# A nanobody against an FkbM methyltransferase domain

Let's begin with the surface the binder covers. Our target is a methyltransferase FkbM domain-containing protein from Segetibacter aerophilus, and the site is largely hydrophobic: a helix rich in phenylalanine, the neighbouring strands, and a stretch near the end of the chain.

Here is the target: MKIIDAGGNIGGTSIFFHNIFPGAKFIIVEPDNGNFDVLQKNIKQNNFGSYKLIKGGLWSKCCYLKIDRDFRDKNDWSVQVVESEKPTDLLGYDIAGLMKLGNFDTIDILKIDIEGAEKKVFDDFNSVSAFLSKTRFIAIEIHDEYNCREQINDCLLQNNFIFFTAGELTIGANKSLVFNVQSFLPANASNEFV

And here is the starting nanobody, our first baseline: QVQLQESGGGLVQAGGSLRLSCAASGNIFIDMLVGWYRQAPGKEREFVAGIFLTLTNYADSVKGRFTISRDNAKNTVYLQMNSLKPEDTAVYYCAAGDFTLQKRYWGQGTQVTVSS

Co-folded model of the target and the binder:
Amino acid sequence: MKIIDAGGNIGGTSIFFHNIFPGAKFIIVEPDNGNFDVLQKNIKQNNFGSYKLIKGGLWSKCCYLKIDRDFRDKNDWSVQVVESEKPTDLLGYDIAGLMKLGNFDTIDILKIDIEGAEKKVFDDFNSVSAFLSKTRFIAIEIHDEYNCREQINDCLLQNNFIFFTAGELTIGANKSLVFNVQSFLPANASNEFV
Amino acid sequence: QVQLQESGGGLVQAGGSLRLSCAASGNIFIDMLVGWYRQAPGKEREFVAGIFLTLTNYADSVKGRFTISRDNAKNTVYLQMNSLKPEDTAVYYCAAGDFTLQKRYWGQGTQVTVSS
């Protein structure tokens, strides 16, 4: 079992997965210094057997990132992560880069909750198709203020995913990799099936 | 709040079978991590089996004898227990983890007793 938790926060999601899949291998990515420090402590205290903790942001390529505090015209307290042409202490990683760092050839669960950066991650169809073809299940929080839901849904459909929404999550299964995908759907999902 | 109710426990002879059920309120099991745990007298609670979507996992002591499954229409998770042994005697608990709210919900447990 190979799990990527992008936007790992303090490790809560990964701990819940570890409780059911204690033999799973984890790649956990978190950009915030404070959250990352707590994440490290939580993962160690829960005796994870195989993991890679990465201080950084999920992005469309491996690059330097920075926080843009001048983004005020749309929201008073909005901060945004953007690419930096100069070296910074905040690294961006694409999924292929994360897979190499963790020695993953496939992904069983790809969890993405990255506060709008999903728009950038899903902007390059070829890069997206490369990692989705190796992914069995995705659970992604799509932040609609960035108007990226239709684009992300199109990427999933074109890569042979069946998906539904549950709360704030889009949950998808790769029909090419998942056996008995019909048991994946909720009973009342016919209105949410894309 | 998620409420879990286990059923299907009882007394059975060694080599017999039981099916445990864990029913949940609402449609919450679809995106939850659901597990069966057991606790024998004087021992710590141990993991038995878990399910997320269509992915399953089993403790080594129950592999090949126990099967976890989910019925989305009934919002119920099952544990089919075959070839039962006296060592399987325990209170069996269902637990559901909502990883987005970081909350875990437990059932009250159902007693399974396997006589030799």

Every structure and every effect on binding that follows comes from computation, with no experiment behind it. Residues are numbered sequentially along each chain, without an antibody numbering scheme, and edits are always to the binder.

## CDR2 and the residues around it

Our first trial is L53->Y. In CDR2, this leucine nestles against the target's F137, I171 and F184. The variant ranks far worse than the baseline. It has no reliable bound pose, so we can only infer that a rigid ring with a polar tip is too much for this hydrophobic nook.

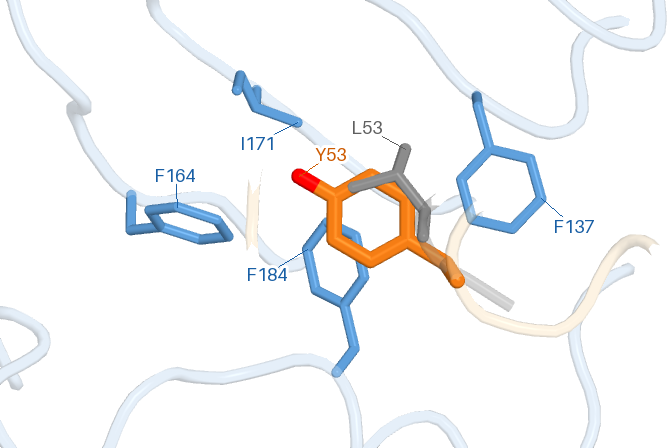
L53->Y beside target F137, F164, I171 and F184, with the old side chain in gray, the new one in orange and target residues in blue. These views use one predicted model apiece and draw its polar contacts as dashes; some don't hold up in repeat predictions, and the text doesn't count them.

Next comes G35->N, at the end of CDR1, where the glycine only grazes the target's I20. Predicted affinity decreases sharply. The binder can no longer be placed with confidence, perhaps because there is little room here for a side chain.

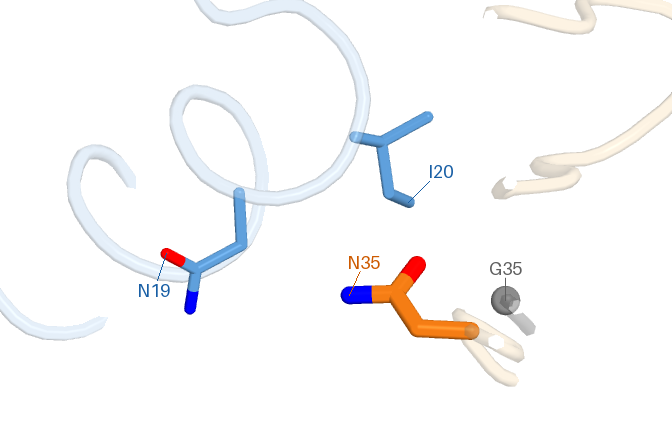
G35->N with target N19 and I20.

I51->W enlarges a CDR2 residue that also just brushes the target's I20. This is a much poorer predicted binder. The tryptophan merely skims target I20 and F21, so the contacts don't explain the loss; its bulk may disturb the nanobody's own packing.

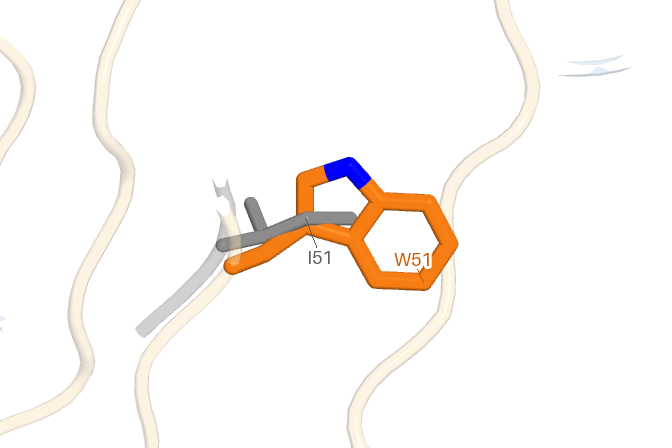
I51->W, with no target residue near enough to be drawn.

Now take N57->M. This CDR2 asparagine hydrogen-bonds to the backbone of target I20 and rests against F21. The modelled interface deteriorates badly. Methionine reaches target M1, F21, G23 and A24, but cannot make that hydrogen bond, and contacts shift elsewhere, with binder T54 leaving target F184. The polar link probably helps hold the loop in register.

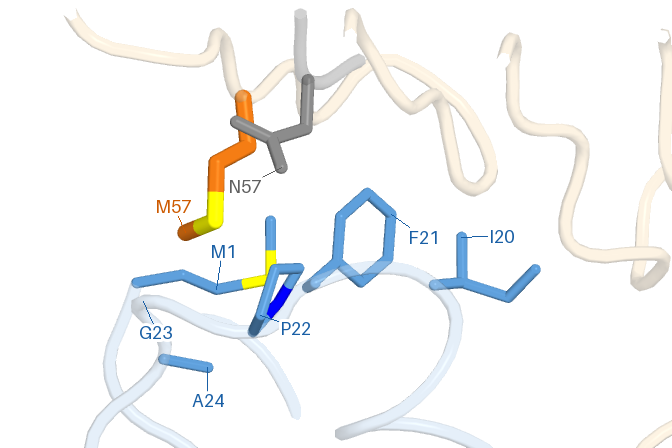
N57->M among target M1, I20, F21, P22, G23 and A24.

## The helix face and the adjoining strands

With L33->R we change a CDR1 leucine that lies on F16, F17 and I20 of the target's helix. The edit is expected to hurt a great deal. No dependable pose emerges, plausibly because a long, charged side chain would be buried on a greasy surface.

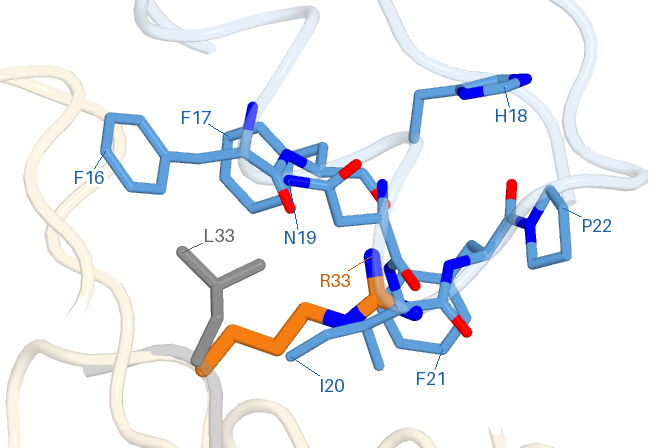
L33->R, laid onto the earlier design's pose, beside target residues F16 through P22.

Back in CDR2, L55->T alters a leucine surrounded by the target's M1, F21, I109 and F137. It ranks far worse, and the binder's position becomes uncertain. Threonine is shorter and partly polar, so it likely leaves this pocket poorly filled.

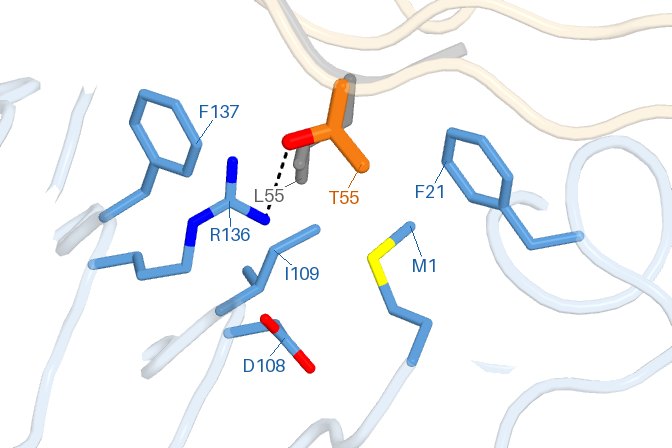
L55->T with target M1, F21, D108, I109, R136 and F137.

L55->F puts a larger side chain among those same neighbours. Predicted affinity decreases, though less steeply. The ring keeps the leucine's partners and adds target D108 and R136, but binder L53 loses target I171, and binder N72 loses its hydrogen bond to the backbone of target L185. The pocket seems sized for leucine, with extra bulk nudging nearby contacts apart.

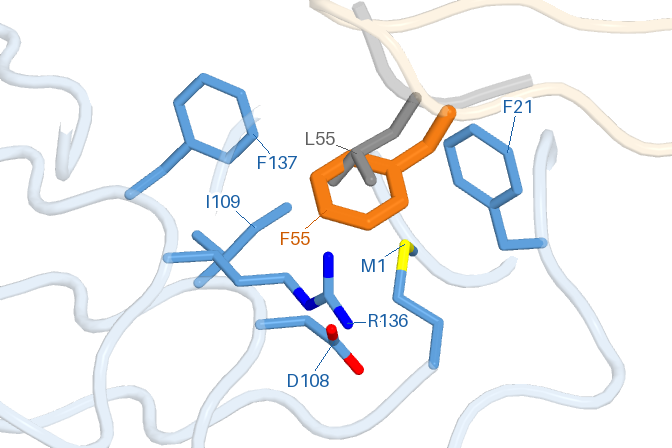
L55->F with target M1, F21, D108, I109, R136 and F137.

We return to the glycine that grazes target I20, this time with G35->Y. The result is a far poorer predicted binder. Tyrosine does press against I20, but the hydrogen bond from the binder's framework Y37 to the backbone of target N19 disappears. Taken with the asparagine result, this suggests a space that suits glycine.

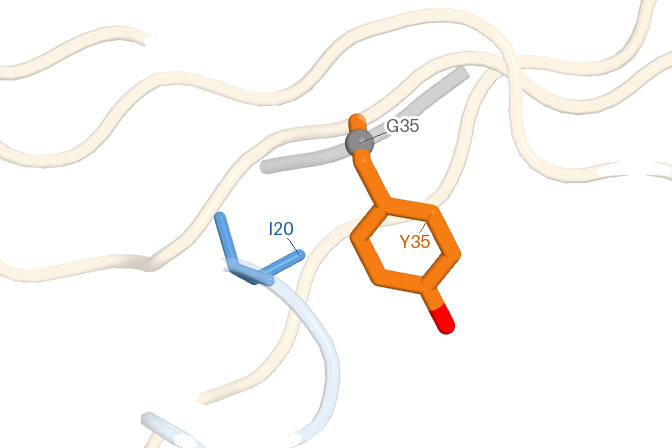
G35->Y next to target I20.

F52->W enlarges a CDR2 ring that touches the target's F17, F21 and I109. The modelled interface improves, and this design becomes the baseline. Tryptophan keeps those partners and extends to target F137 and A139, while binder D31 picks up target I171. There appears to be room between helix and strands for the broader ring to fill.

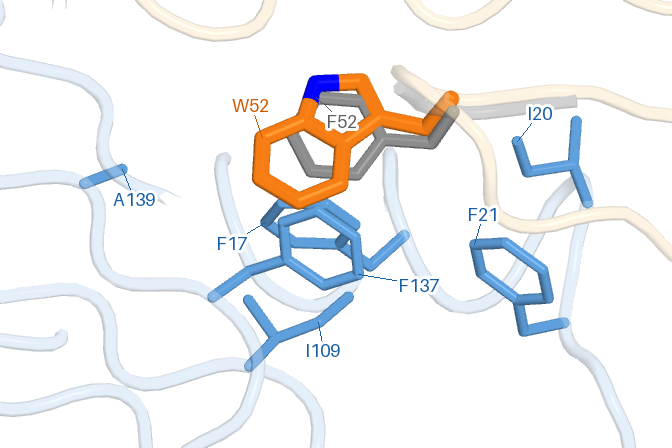
F52->W among target F17, I20, F21, I109, F137 and A139.

On that background we try G50->K, at a CDR2 glycine in faint contact with target I20. It is expected to hurt severely. The complex has no trustworthy arrangement, and a likely cause is a long, charged chain forced into tight hydrophobic surroundings.

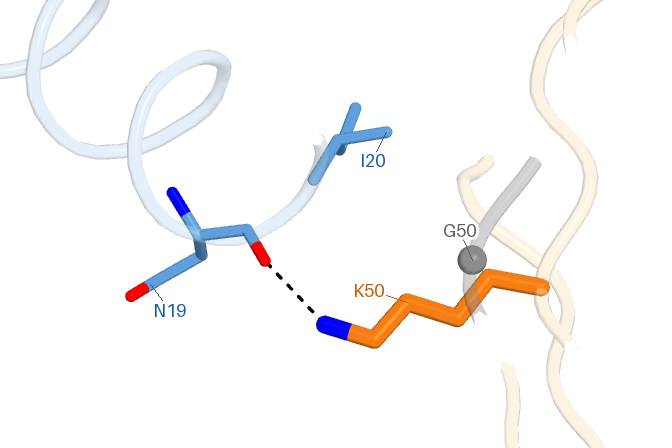
G50->K with target N19 and I20.

L33->V shortens the leucine lying across target F16, F17 and I20. This variant ranks better, and we carry it forward with W52. Valine keeps the same partners, while binder W52 loses touch with target F21. The contacts offer no clear explanation, though a compact hydrophobic residue may let the helix sit more comfortably.

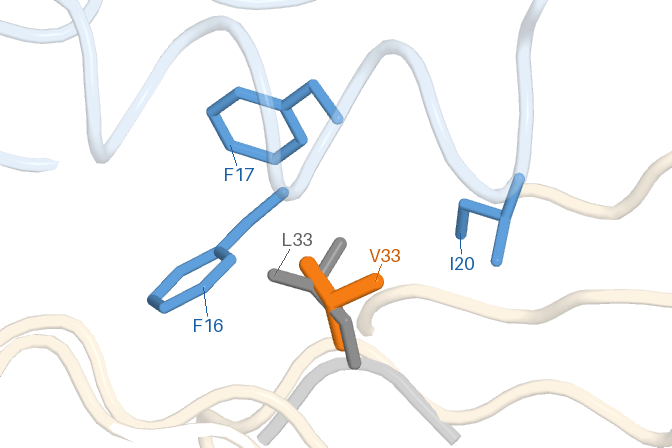
L33->V against target F16, F17 and I20.

## CDR3 and the flanks of CDR2

The next trial combines G50->K/D98->S/Q102->Y. Beforehand, G50 grazes target I20, while in CDR3, D98 brushes target F16 and Q102 touches target G12. Predicted affinity decreases greatly. The lysine lies against I20 and hydrogen-bonds to the backbone of target N19, but binder F47 loses I20 and binder V33 loses target F17. S98 remains marginal, and Y102 finds no lasting partner. Given its earlier showing alone, the lysine is the main suspect, but we cannot judge the other edits separately.

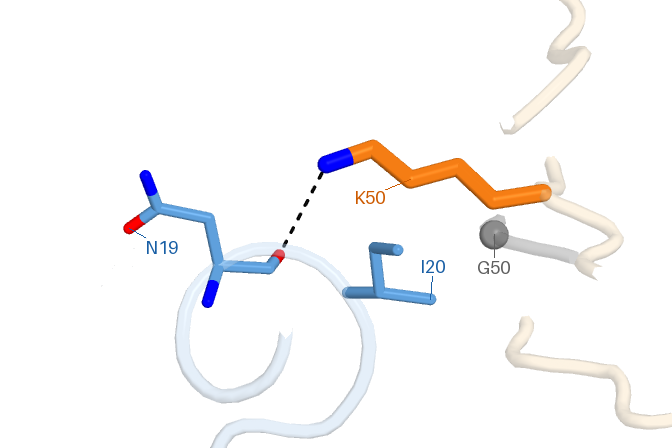
G50->K, from the combined trial, with target N19 and I20.

T100->D changes a CDR3 threonine that has no consistent contact with the target. The ranking is essentially unchanged, so the baseline stays. The aspartate sits near the target's E168, another negative charge, at no evident cost, perhaps because water screens the pair.

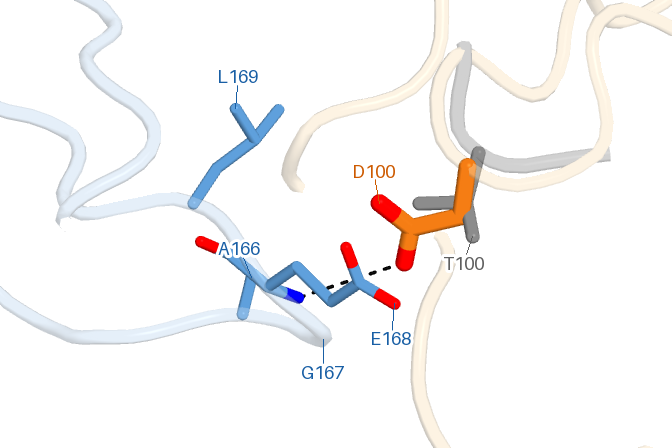
T100->D near target A166, G167, E168 and L169.

L53->V trims the CDR2 leucine that meets target F137, I171 and F184. The modelled interface holds about level, and the edit is not kept. Valine gives up I171 but retains both phenylalanines. This position apparently accepts a smaller side chain far more readily than a tyrosine.

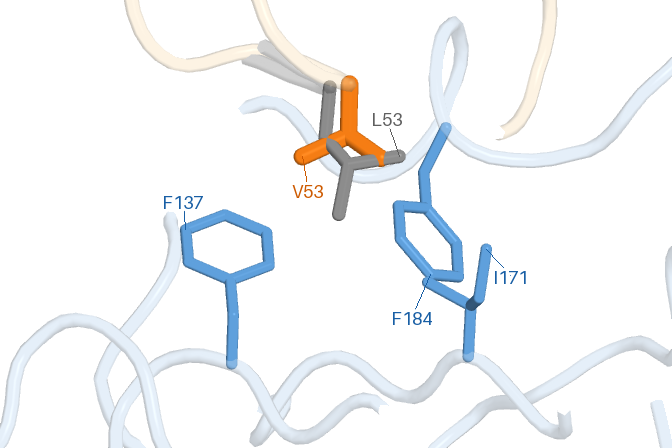
L53->V with target F137, I171 and F184.

Now consider F29->L/F99->I/T100->D. Neither F29, in CDR1, nor T100 steadily touches the target, whereas F99, in CDR3, contacts target T13, F16, F17 and L169. Together they make a better predicted binder, which becomes our baseline.

L29 still stays off the target. I99 exchanges target F16 for K111. D100 now lies against target E168 and L169 and hydrogen-bonds to the E168 backbone, despite the nearby negative charges of E168 and E141. Binder Q102 gains a hydrogen bond to the backbone of target T13, and binder R104 moves from target N19 to F16. A smaller residue at 99 may let CDR3 settle differently, but no single edit can take the credit, and T100->D alone was neutral.

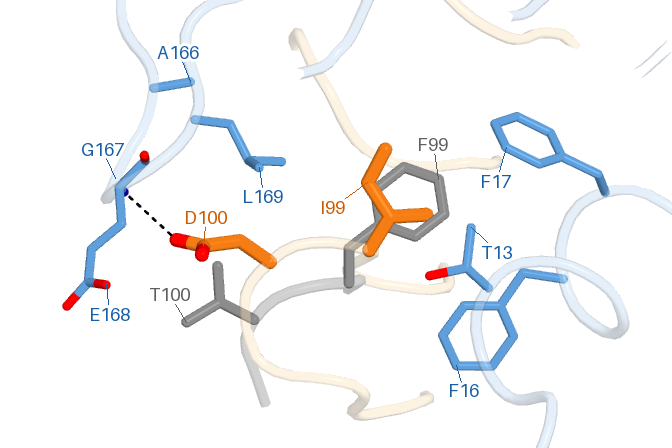
F99->I/T100->D with target T13, F16, F17, A166, G167, E168 and L169.

R104->F replaces the CDR3 arginine that now leans on target F16. Predicted affinity hardly moves, and we keep the arginine. Phenylalanine makes the same contact, suggesting that the positive charge contributes little.

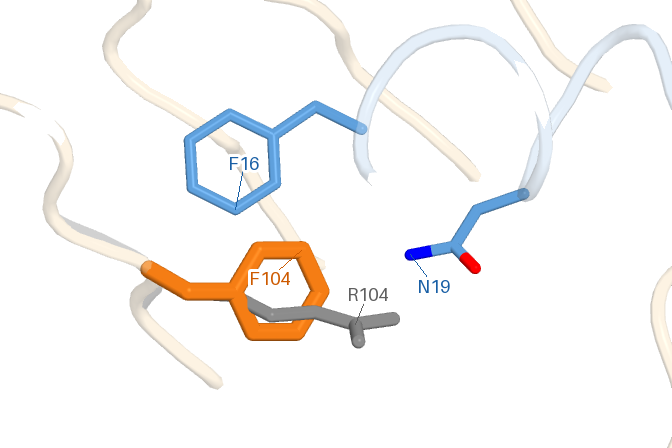
R104->F with target F16 and N19.

With T54->R, we lengthen a CDR2 threonine that rests on target F184. It ranks about the same and is not adopted. Arginine keeps F184 and hydrogen-bonds to the backbone of target F179 and N180, but the binder's framework N72 loses its bonds to the backbone of target S183 and L185. Gains and losses seem to cancel.

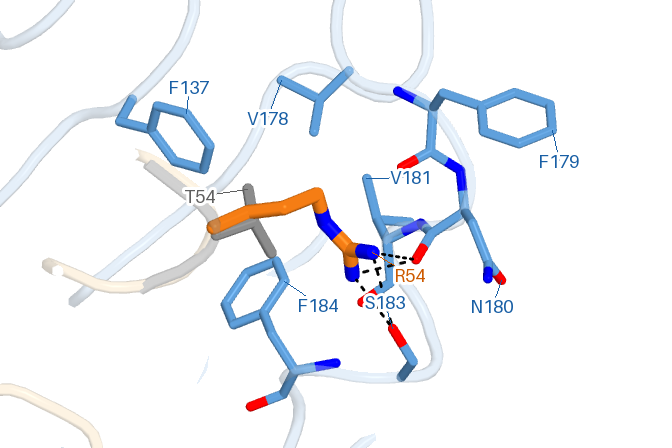
T54->R with target F137, V178, F179, N180, V181, S183 and F184.

Then there is L53->T/I99->L/R104->I. In the baseline, L53 touches target F137, I171 and F184; I99 touches target T13, F17, K111 and L169; and R104 touches target F16. The combination is expected to make little difference, so the baseline stands. T53 keeps the phenylalanines, L99 keeps T13 and F17, and I104 stays on F16. Those retained contacts may be the ones that matter most, although opposing effects could be hidden in the mix.

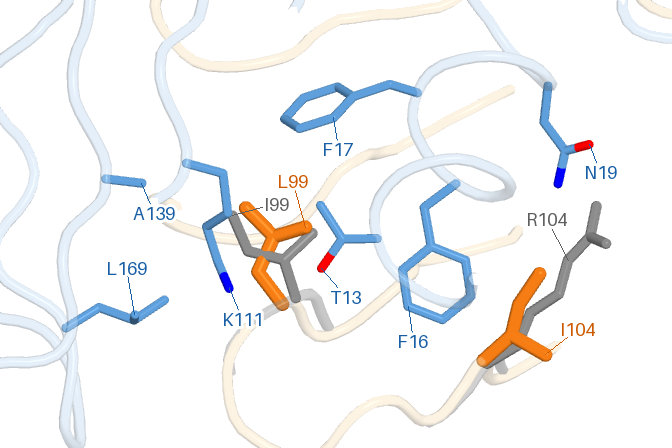
I99->L/R104->I with target T13, F16, F17, N19, K111, A139 and L169.

## The whole interface

The best design overall carries F29->L/L33->V/F52->W/F99->I/T100->D. It ranks far better than the starting nanobody, and its interface is predicted with confidence.

Its sequence is: QVQLQESGGGLVQAGGSLRLSCAASGNILIDMVVGWYRQAPGKEREFVAGIWLTLTNYADSVKGRFTISRDNAKNTVYLQMNSLKPEDTAVYYCAAGDIDLQKRYWGQGTQVTVSS

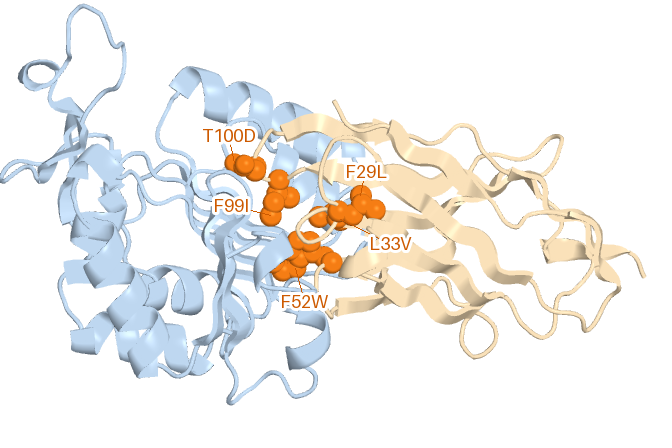
The final complex, with the target pale blue, the binder pale orange and the side chains that differ from the start as orange spheres.

So what does this target want from a binder? The predictions favor hydrophobic side chains matched in size to each spot. That means a compact valine at binder position 33 against the target's F16, F17 and I20, a broad tryptophan at 52 between helix and strands, and leucine at 55 in the pocket of target M1, F21, I109 and F137. Position 53 does well with leucine or valine against target F137 and F184. In CDR3, isoleucine at 99, by target T13 and F17, is favored in the company of L29 and D100.

Around that core, the predictions favor keeping binder N57 and its hydrogen bond to the target's backbone, while positions 54 and 104 leave some freedom. They argue against crowding the glycines at 35 and 50, putting arginine at 33, or placing large rings at 51, 53 and 55. Touching more of this target helps the modelled interface only when the new side chain fits.